Mutations in a small helical binder for a carboxymuconolactone decarboxylase-like protein

The target is a carboxymuconolactone decarboxylase-like domain-containing protein from Betaproteobacteria.

Target sequence: MAVLSPVDPASDPELKKVYDEIAASRGWISNAMQSLANAPEGLRRFAHFGDYVRYHTALTERVRELVIVTVGQKVRYAATHHAGLAIQAGIPKEAVDEILAGKVPAALPDSERMVVRYVLEFVSSDSVSDDTFTEMRKHYGERSITDVTLLAAYYLAYGTMIKCLRVELESKDKLDVELRWQKAQAEKA

Starting binder sequence: QKFPSEEREAEYEKYLREVLAVFFEYSGYTEETQELMIEVLFAMAPNFESLADYREFVLRQLSNLI

The predicted pose of the binder on its target:
């Protein structure tokens, strides 16, 4: 059970506006996003950061999913949705499973192995080593290294908040209502 | 809102079910919720003129769950 009280957006116009903005961008408001609803402006800014890392980086789909899955080694909730997405982006299942075990998989190109190594150090250490930065720079410009860092930080923060606030996966009843509403809209189109 | 052929419809459904099987392997959703997700995402399939566009839509919707 989540530890913070839910907020009814019908009773808070500021929250309602924030929810409308998130839904317009993403289609719905996840339980994780709702757990931040007691601070609507904070939620809005966190969601805007999320939009950047999801949609506006210089990273490829493969690299984005590698970063998120690797953060999932530390904060498991990120892995529950993104392990399968990484496989769909072309990452071998064996590589995904090795990443979740805290290892740099052998079956990836050097450039992608270095992203995994970078992110493992990022989530597990006081710092990323000079050797790892040297290897990253062989494959990525500073914009891409910055984007990897922002994406990893976003999902580490998000996964940590989900864990600490005891956010649950969307309940069947809530997800069913949302999915049935979306289906009805699609059939009207 | 209709597929131009039964062949196109079968192609999109097969793709969707294969993608979601991989996705659900790691998720915690019940079988009932899985079937509802298939139903909702497939209802959108006729709106896409190519499988590539439909794939992009499906993956974006799944990514937006977290």
């Amino acid at each position: 059970m989540a530890v913070l009280s839910p907020v009814d957006p019908a009773s808070d116009p500021e929250l309602k506006k924030v929810y409308d903005e998130i839904a317009a961008s993403r289609g719905w408001i996840s339980n994780a996003m709702q757990s931040l609803a007691n601070a609507p402006e904070g939620l809005r800014r966190f969601a805007h950061f999320g939009d950047y890392v999801r949609y506006h980086t210089a990273l490829t789909e493969r690299v984005r999913e590698l970063v998120i899955v690797t953060v999932g080694q530390k904060v498991r909730y990120a892995a529950t949705h993104h392990a399968g997405l990484a496989i769909q982006a072309g990452i071998p299942k064996e590589a995904v499973d090795e990443i979740l075990a805290g290892k740099v998989p052998a079956a990836l190109p050097d450039s992608e192995r270095m992203v995994v190594r970078y992110v493992l150090e990022f989530v597990s250490s006081d710092s990323v080593s000079d050797d790892t930065f040297t290897e990253m720079r062989k494959h990525y410009g500073e914009r891409s290294i910055t984007d990897v860092t922002l994406l990893a930080a976003y999902y580490l923060a998000y996964g940590t908040m989900i864990k600490c606030l005891r956010v649950e996966l969307e309940s069947k009843d809530k997800l069913d209502v949302e999915l049935r509403w979306q289906k009805a809209q699609a059939e009207k189109a | 809102q209709k597929f131009p052929s039964e062949e196109r419809e079968a192609e999109y459904e097969k793709y969707l079910r294969e993608v979601l099987a991989v996705f659900f392997e790691y998720s915690g959703y019940t079988e009932e919720t899985q079937e509802l997700m298939i139903e909702v995402l497939f209802a959108m399939a006729p709106n896409f003129e190519s499988l590539a566009d439909y794939r992009e839509f499906v993956l974006r919707q799944l990514s937006n769950l977290i």

Everything below is computed, not measured: the structures are models, and each verdict comes from a structure prediction model's view of the interface, not from an assay.

The first candidate carries one mutation, methionine 44 to leucine, in the binder's second helix. The model gives no reliable placement for the starting design, so what Met44 touches cannot be read. The mutation is predicted to make the binder bind better, and the candidate becomes the best design so far. Leu44 now rests against the target's Trp28, in a loop, and Gln182, in a helix. A compact nonpolar side chain probably suits the broad face of a tryptophan, though with no earlier pose to compare, that is a tentative reading.

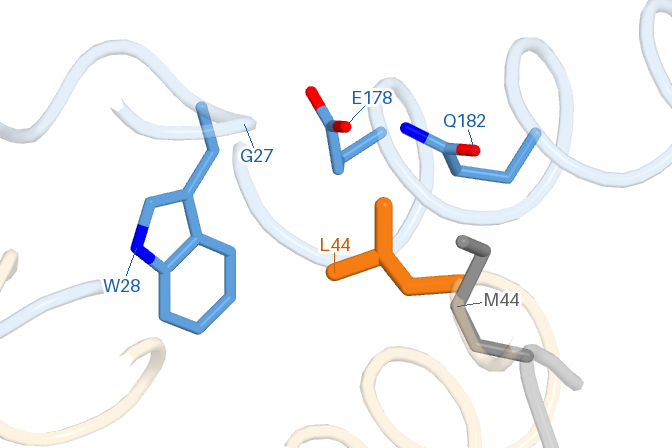
Close-up of methionine 44 to leucine, with the old binder laid onto the new pose: old side chain gray, new one orange, and target residues Gly27, Trp28, Glu178 and Gln182 blue. Dashes in these pictures mark polar contacts in a single prediction; the text follows the consensus of the predictions, so the two can differ.

The next candidate changes leucine 41 to phenylalanine, also in helix 2. Leu41 only grazes the target's Trp28. The predicted effect is negative, and the best design so far stays as it is. Phe41 finds no lasting partner on the target. Elsewhere the binder's Phe23 loses its contact with the target's Leu85 and Tyr29 its contact with Glu170, while Leu36 gains one with Asp176. A larger ring with nothing to cover likely brings little, but the contacts do not fully explain the loss.

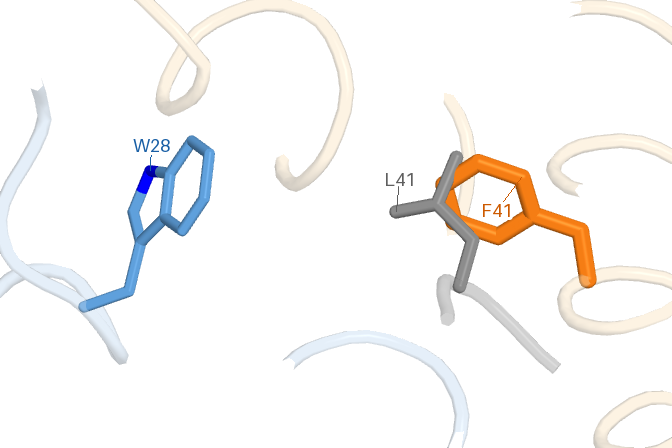
Close-up of leucine 41 to phenylalanine, with target residue Trp28.

Now three mutations arrive together: glutamate 25 to aspartate in helix 1, arginine 55 to valine in helix 3, and isoleucine 66 to leucine at the binder's last residue. In the best design so far, Glu25 forms a salt bridge with the target's Lys93, and the Arg55 side chain hydrogen-bonds to the backbone of Gln88. Ile66 sits among the target's Tyr77, Ala78, His81, Tyr155, Tyr158 and Ile162, while its backbone hydrogen-bonds to Arg54, His82 and Tyr155. The candidate is predicted to bind much more weakly and is set aside. The model no longer offers a reliable pose, so there are no new contacts to read. Valine cannot replace arginine's hydrogen bond, which may contribute, but the three changes cannot be separated here.

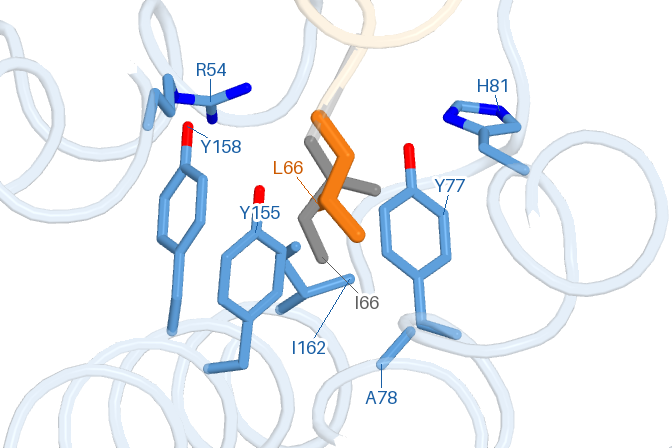
Close-up of isoleucine 66 to leucine, with target residues Arg54, Tyr77, Ala78, His81, Tyr155, Tyr158 and Ile162.

Another trio follows: threonine 33 to histidine in helix 2, with arginine 55 to glutamine and asparagine 64 to glutamate in helix 3. Thr33 lightly touches the target's Glu170, Lys172 and Leu175. Arg55 makes the hydrogen bond to the Gln88 backbone already described. Asn64 lies against Arg26, and its side chain hydrogen-bonds to that residue's backbone and to Tyr55. Together, the mutations are expected to reduce affinity sharply, and the best design so far is kept. Again no trustworthy pose remains. Each of the three replaces a side chain that touches the target, but nothing here shows which one does the damage.

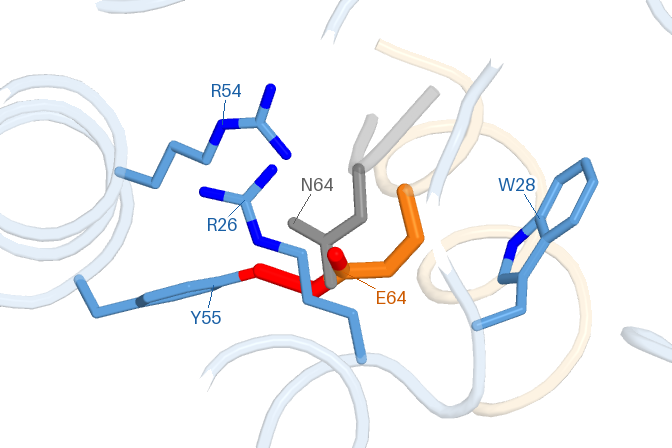
Close-up of asparagine 64 to glutamate, with target residues Arg26, Trp28, Arg54 and Tyr55.

The following candidate combines valine 19 to isoleucine and valine 22 to aspartate, both in helix 1, with isoleucine 66 to methionine. Val19 makes slight contact with the target's Gln88, Val22 rests on Gly84 and Ile87, and Ile66 occupies the largely nonpolar pocket described above. This set is predicted to bind better, and all three mutations are carried forward. Ile19 now makes fuller contact with Gln88. Asp22 keeps both of its neighbors and adds a hydrogen bond to Gln88. Met66 stays in the same pocket, though its backbone hydrogen bonds now reach only Arg54 and Tyr155. The added polar group at 22 plausibly helps beside a glutamine, but the gain belongs to the set.

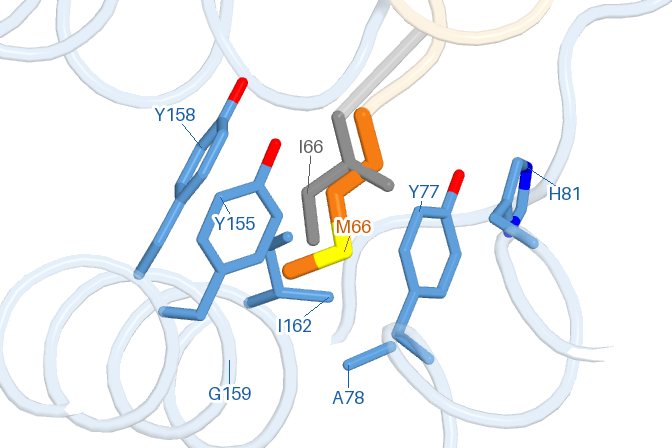
Close-up of isoleucine 66 to methionine, with target residues Tyr77, Ala78, His81, Tyr155, Tyr158, Gly159 and Ile162.

Next come alanine 43 to serine in helix 2, and leucine 62 to phenylalanine and serine 63 to aspartate in helix 3. Ala43 brushes the target's Lys183, Leu62 lies on Leu85, and Ser63 sits loosely near Arg54, His82, Leu85 and Tyr155. The predicted effect is close to nil, so the best design so far stands. Ser43 behaves as alanine did. Phe62 shifts to His81, and Asp63 forms a salt bridge with Arg54 but also lies near Glu65, another negative charge. That attraction and repulsion may partly offset each other, while contacts elsewhere are both won and lost.

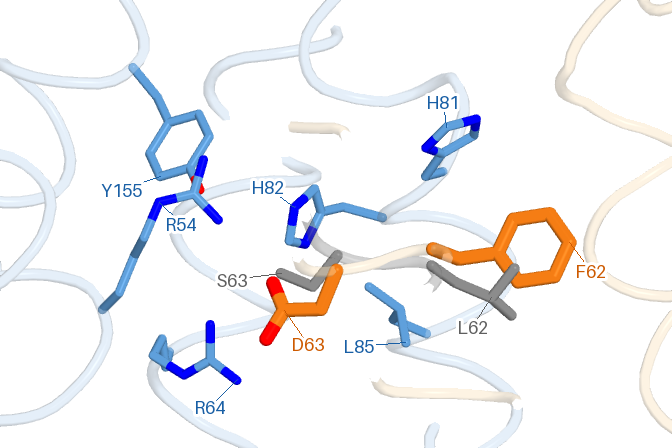
Close-up of serine 63 to aspartate and leucine 62 to phenylalanine, with target residues including Arg54, His81, His82, Leu85 and Tyr155.

Asparagine 47 to tyrosine is a single mutation in helix 2, at a position with no lasting contact to the target. The candidate is predicted to bind about as well as the best design so far, which is retained. Tyr47 does reach the target, lying against Ala186 and Glu187. A large aromatic side chain can create new contact, yet here that contact seems to add little of value.

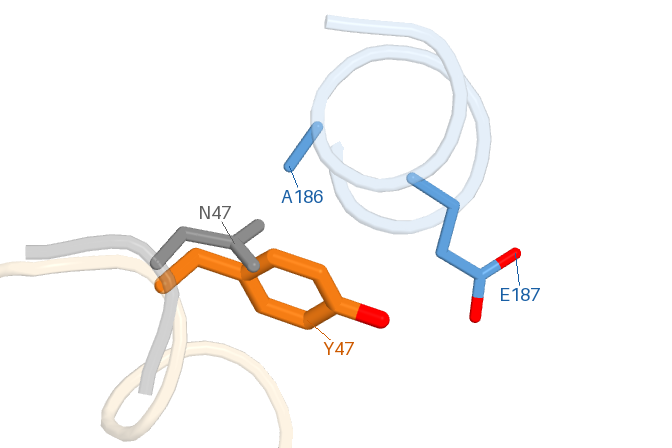
Close-up of asparagine 47 to tyrosine, with target residues Ala186 and Glu187.

Leucine 41 to phenylalanine now returns, this time on a design that already carries Ile19, Asp22 and Met66. In this setting Leu41 has no lasting contact with the target. No real change in affinity is predicted, and the mutation is not kept. Phe41 makes only a light touch on the target's Leu179, and the binder's Tyr29 gains contact with Glu170. So slight a contact probably has little weight. The earlier loss does not repeat, which suggests that the effect of this mutation depends on the rest of the design.

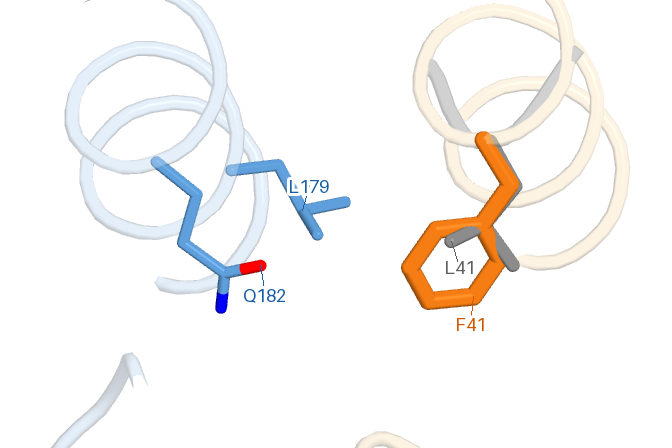
Close-up of leucine 41 to phenylalanine in the updated design, with target residues Leu179 and Gln182.

In helix 1, tyrosine 26 is changed to histidine. Tyr26 lies across the target's Thr80, Ala83 and Ile87, and hydrogen-bonds to Lys93 and Asp97. The mutant is predicted to bind more weakly, so tyrosine stays. His26 keeps only the contact with Ala83, and the neighboring Glu25 loses its salt bridge with Lys93. The smaller ring likely covers less of the nonpolar surface, and both hydrogen bonds are gone.

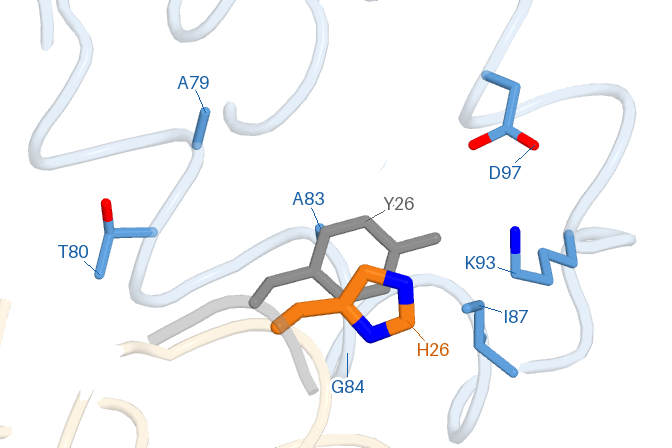
Close-up of tyrosine 26 to histidine, with target residues Ala79, Thr80, Ala83, Gly84, Ile87, Lys93 and Asp97.

One residue earlier, glutamate 25 is changed to alanine. Glu25 holds the salt bridge with the target's Lys93. The mutation is expected to reduce affinity, and the best design so far is unchanged. Ala25 has no lasting contact, and Tyr26 also loses its hydrogen bond to Lys93. New hydrogen bonds to Arg54 from Ser63 and Asn64 do not make up the difference. Since this is a single change, the loss can be tied to position 25: alanine has no charge to offer the lysine.

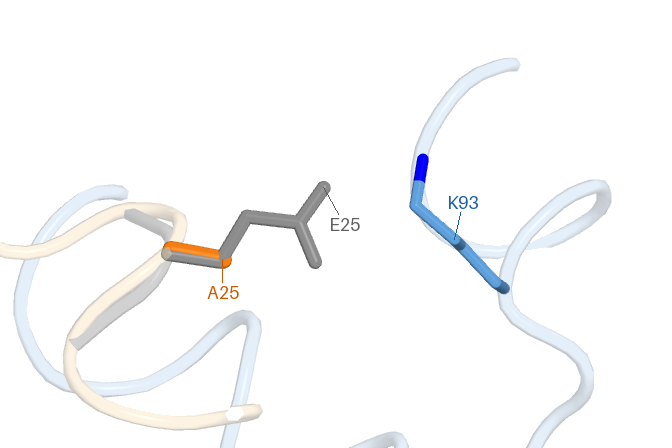
Close-up of glutamate 25 to alanine, with target residue Lys93.

Alanine 43 to glutamate puts a longer, negatively charged side chain in helix 2, where Ala43 only skims the target's Lys183. The candidate is predicted to bind better and becomes the best design so far. Glu43 makes fuller contact with Lys183, while Tyr29 gains contacts with Glu170 and Leu175, and Thr33 one with Lys172. Opposite charges at 43 and Lys183 offer a likely reason.

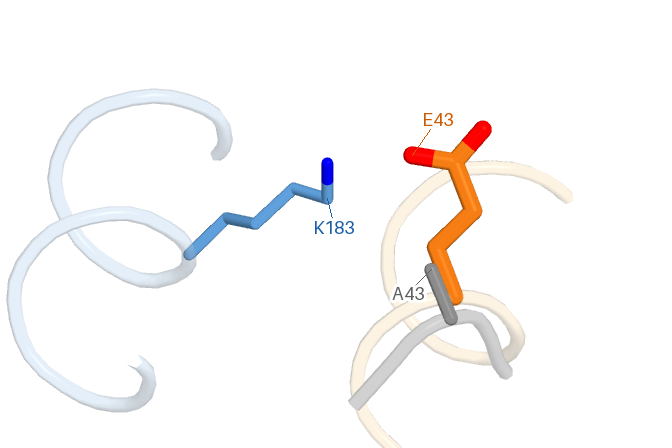
Close-up of alanine 43 to glutamate, with target residue Lys183.

Tyrosine 29, in the loop after helix 1, is changed to phenylalanine. Tyr29 hydrogen-bonds to the target's His81 and Glu170 and rests against Leu169, Glu170 and Leu175. The mutation removes a single hydroxyl group, yet a large loss of affinity is predicted, and tyrosine is kept. Phe29 still lies against Leu169 and Leu175, but both hydrogen bonds are missing. Phenylalanine keeps the aromatic ring and cannot replace those bonds, which probably accounts for much of the drop.

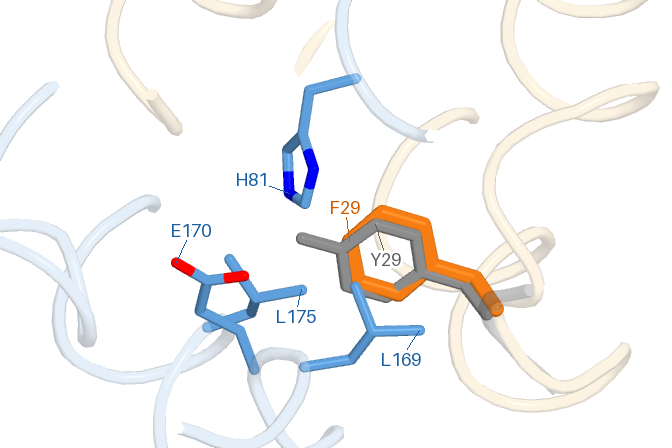
Close-up of tyrosine 29 to phenylalanine, with target residues His81, Leu169, Glu170 and Leu175.

In helix 3, leucine 65 is changed to aspartate. Leu65 nestles against the target's Trp28, His81 and Glu170. The mutant is predicted to bind far more weakly, and the best design so far holds. Asp65 touches only Trp28, and the disturbance spreads: Tyr26 loses Thr80 and its hydrogen bond to Lys93, and Tyr29 loses its hydrogen bond to His81. A short, charged side chain is likely a poor substitute for a nonpolar one against tryptophan.

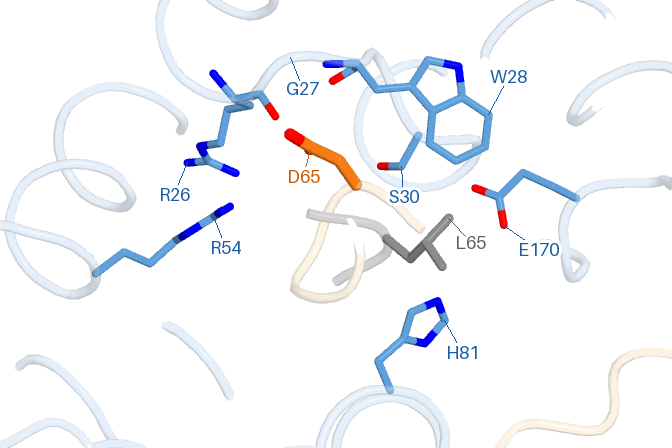
Close-up of leucine 65 to aspartate, with target residues Arg26, Gly27, Trp28, Ser30, Arg54, His81 and Glu170.

Two mutations come next: alanine 21 to glycine in helix 1, and once more leucine 41 to phenylalanine, now with Glu43 in place. Neither Ala21 nor Leu41 has a lasting contact with the target. The pair gives a predicted gain, and both mutations are carried forward. Gly21 still touches nothing, while Phe41 lies against the target's Leu179, as Leu36 now does too. Gln61 adds a hydrogen bond to the backbone of Arg26, though some contacts of Tyr29, Thr33 and Glu43 disappear. Nonpolar contact between Phe41 and Leu179 is a plausible contributor, but glycine's share remains unknown.

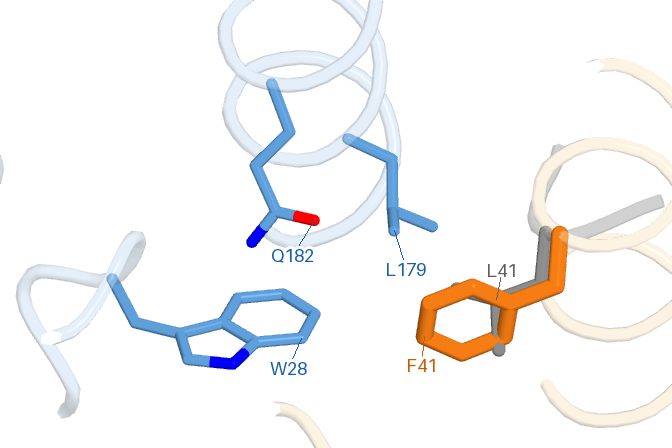
Close-up of leucine 41 to phenylalanine in the paired candidate, with target residues Trp28, Leu179 and Gln182.

Valine 40 to alanine trims a side chain in helix 2 that rests on the target's Leu179. Predicted affinity is essentially unchanged, and valine remains. Ala40 still meets Leu179, and Phe41 gains contact with Trp28, while Gln61 loses its hydrogen bond to the Arg26 backbone. The smaller nonpolar side chain appears sufficient here.

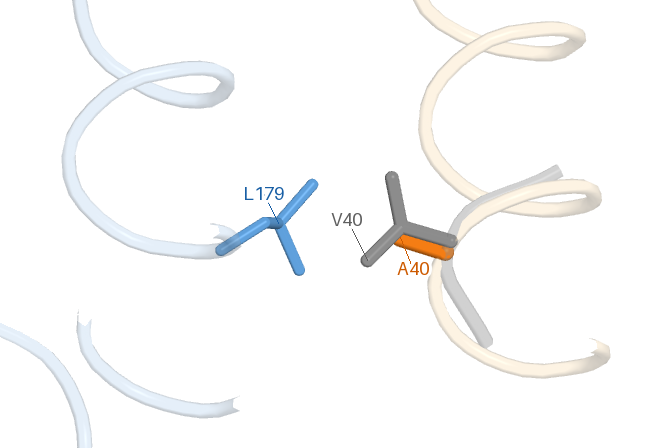
Close-up of valine 40 to alanine, with target residue Leu179.

Serine 63 to threonine adds a methyl group in helix 3. The backbone of Ser63 hydrogen-bonds to the target's Arg54. The candidate is predicted to bind about equally well, so serine stays. Thr63 lies against Arg54 but no longer makes that backbone hydrogen bond. Phe41 gains Trp28, while Met37, Arg60 and Asn64 each lose a contact. These mixed changes are compatible with a flat result, without proving its cause.

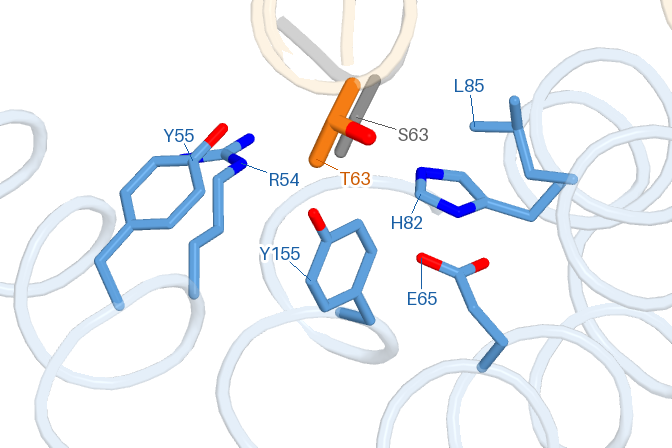
Close-up of serine 63 to threonine, with target residues Arg54, Tyr55, Glu65, His82, Leu85 and Tyr155.

The best design overall is therefore the one with glycine 21 and phenylalanine 41 added. Relative to the start it carries seven mutations: Ile19, Gly21, Asp22, Phe41, Glu43, Leu44 and Met66. It is predicted to bind much more tightly than the starting design, with a confident modelled interface.

Best binder sequence: QKFPSEEREAEYEKYLREILGDFFEYSGYTEETQELMIEVFFELAPNFESLADYREFVLRQLSNLM

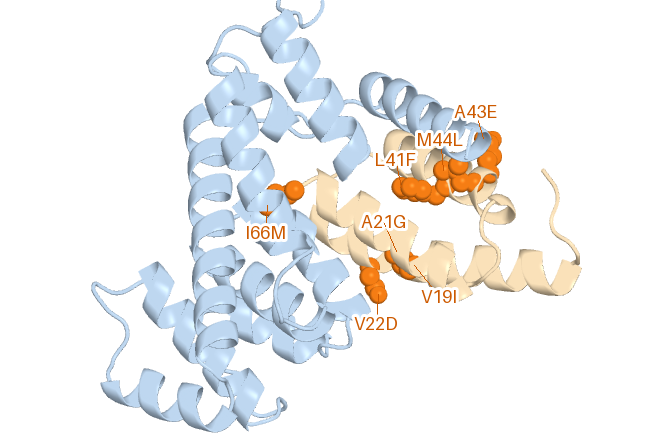
The whole complex, target pale blue and binder pale orange, with the side chains that differ from the start shown as orange spheres.

What do the predictions favor against this target? In helix 1 and the loop after it, they favor glutamate at 25 to pair with Lys93, and tyrosine at 26 and 29, where an aromatic ring and hydrogen bonding work together. Histidine at 26 and phenylalanine at 29 each fall short when tested alone. Aspartate at 22, beside Gln88, belongs to a successful set, but its own share is unproven.

In helix 2, leucine at 44 and glutamate at 43 are favored, the latter opposite Lys183, with which it forms a salt bridge in the best design. Phenylalanine at 41 depends on context: alone it is predicted to be harmful in one design and neutral in another, and it appears in a gain only alongside glycine 21.

In helix 3, leucine at 65 should stay nonpolar; aspartate there is predicted to be very costly. Arg55 and Asn64 make hydrogen bonds that look worth keeping, although they are replaced only within groups. At the last residue, isoleucine and methionine both fill the pocket around Tyr77, Tyr155 and Ile162. Leucine appears only in a failed trio, so it cannot be judged.

Other positions look more forgiving. Alanine at 40, tyrosine at 47 and threonine at 63 each leave the prediction about where it was. The lesson is that added contact is not always added predicted affinity. The predictions favor matching charge to Lys93 and Lys183, keeping the tyrosine hydroxyl at 29, and avoiding a charge where leucine 65 meets Trp28.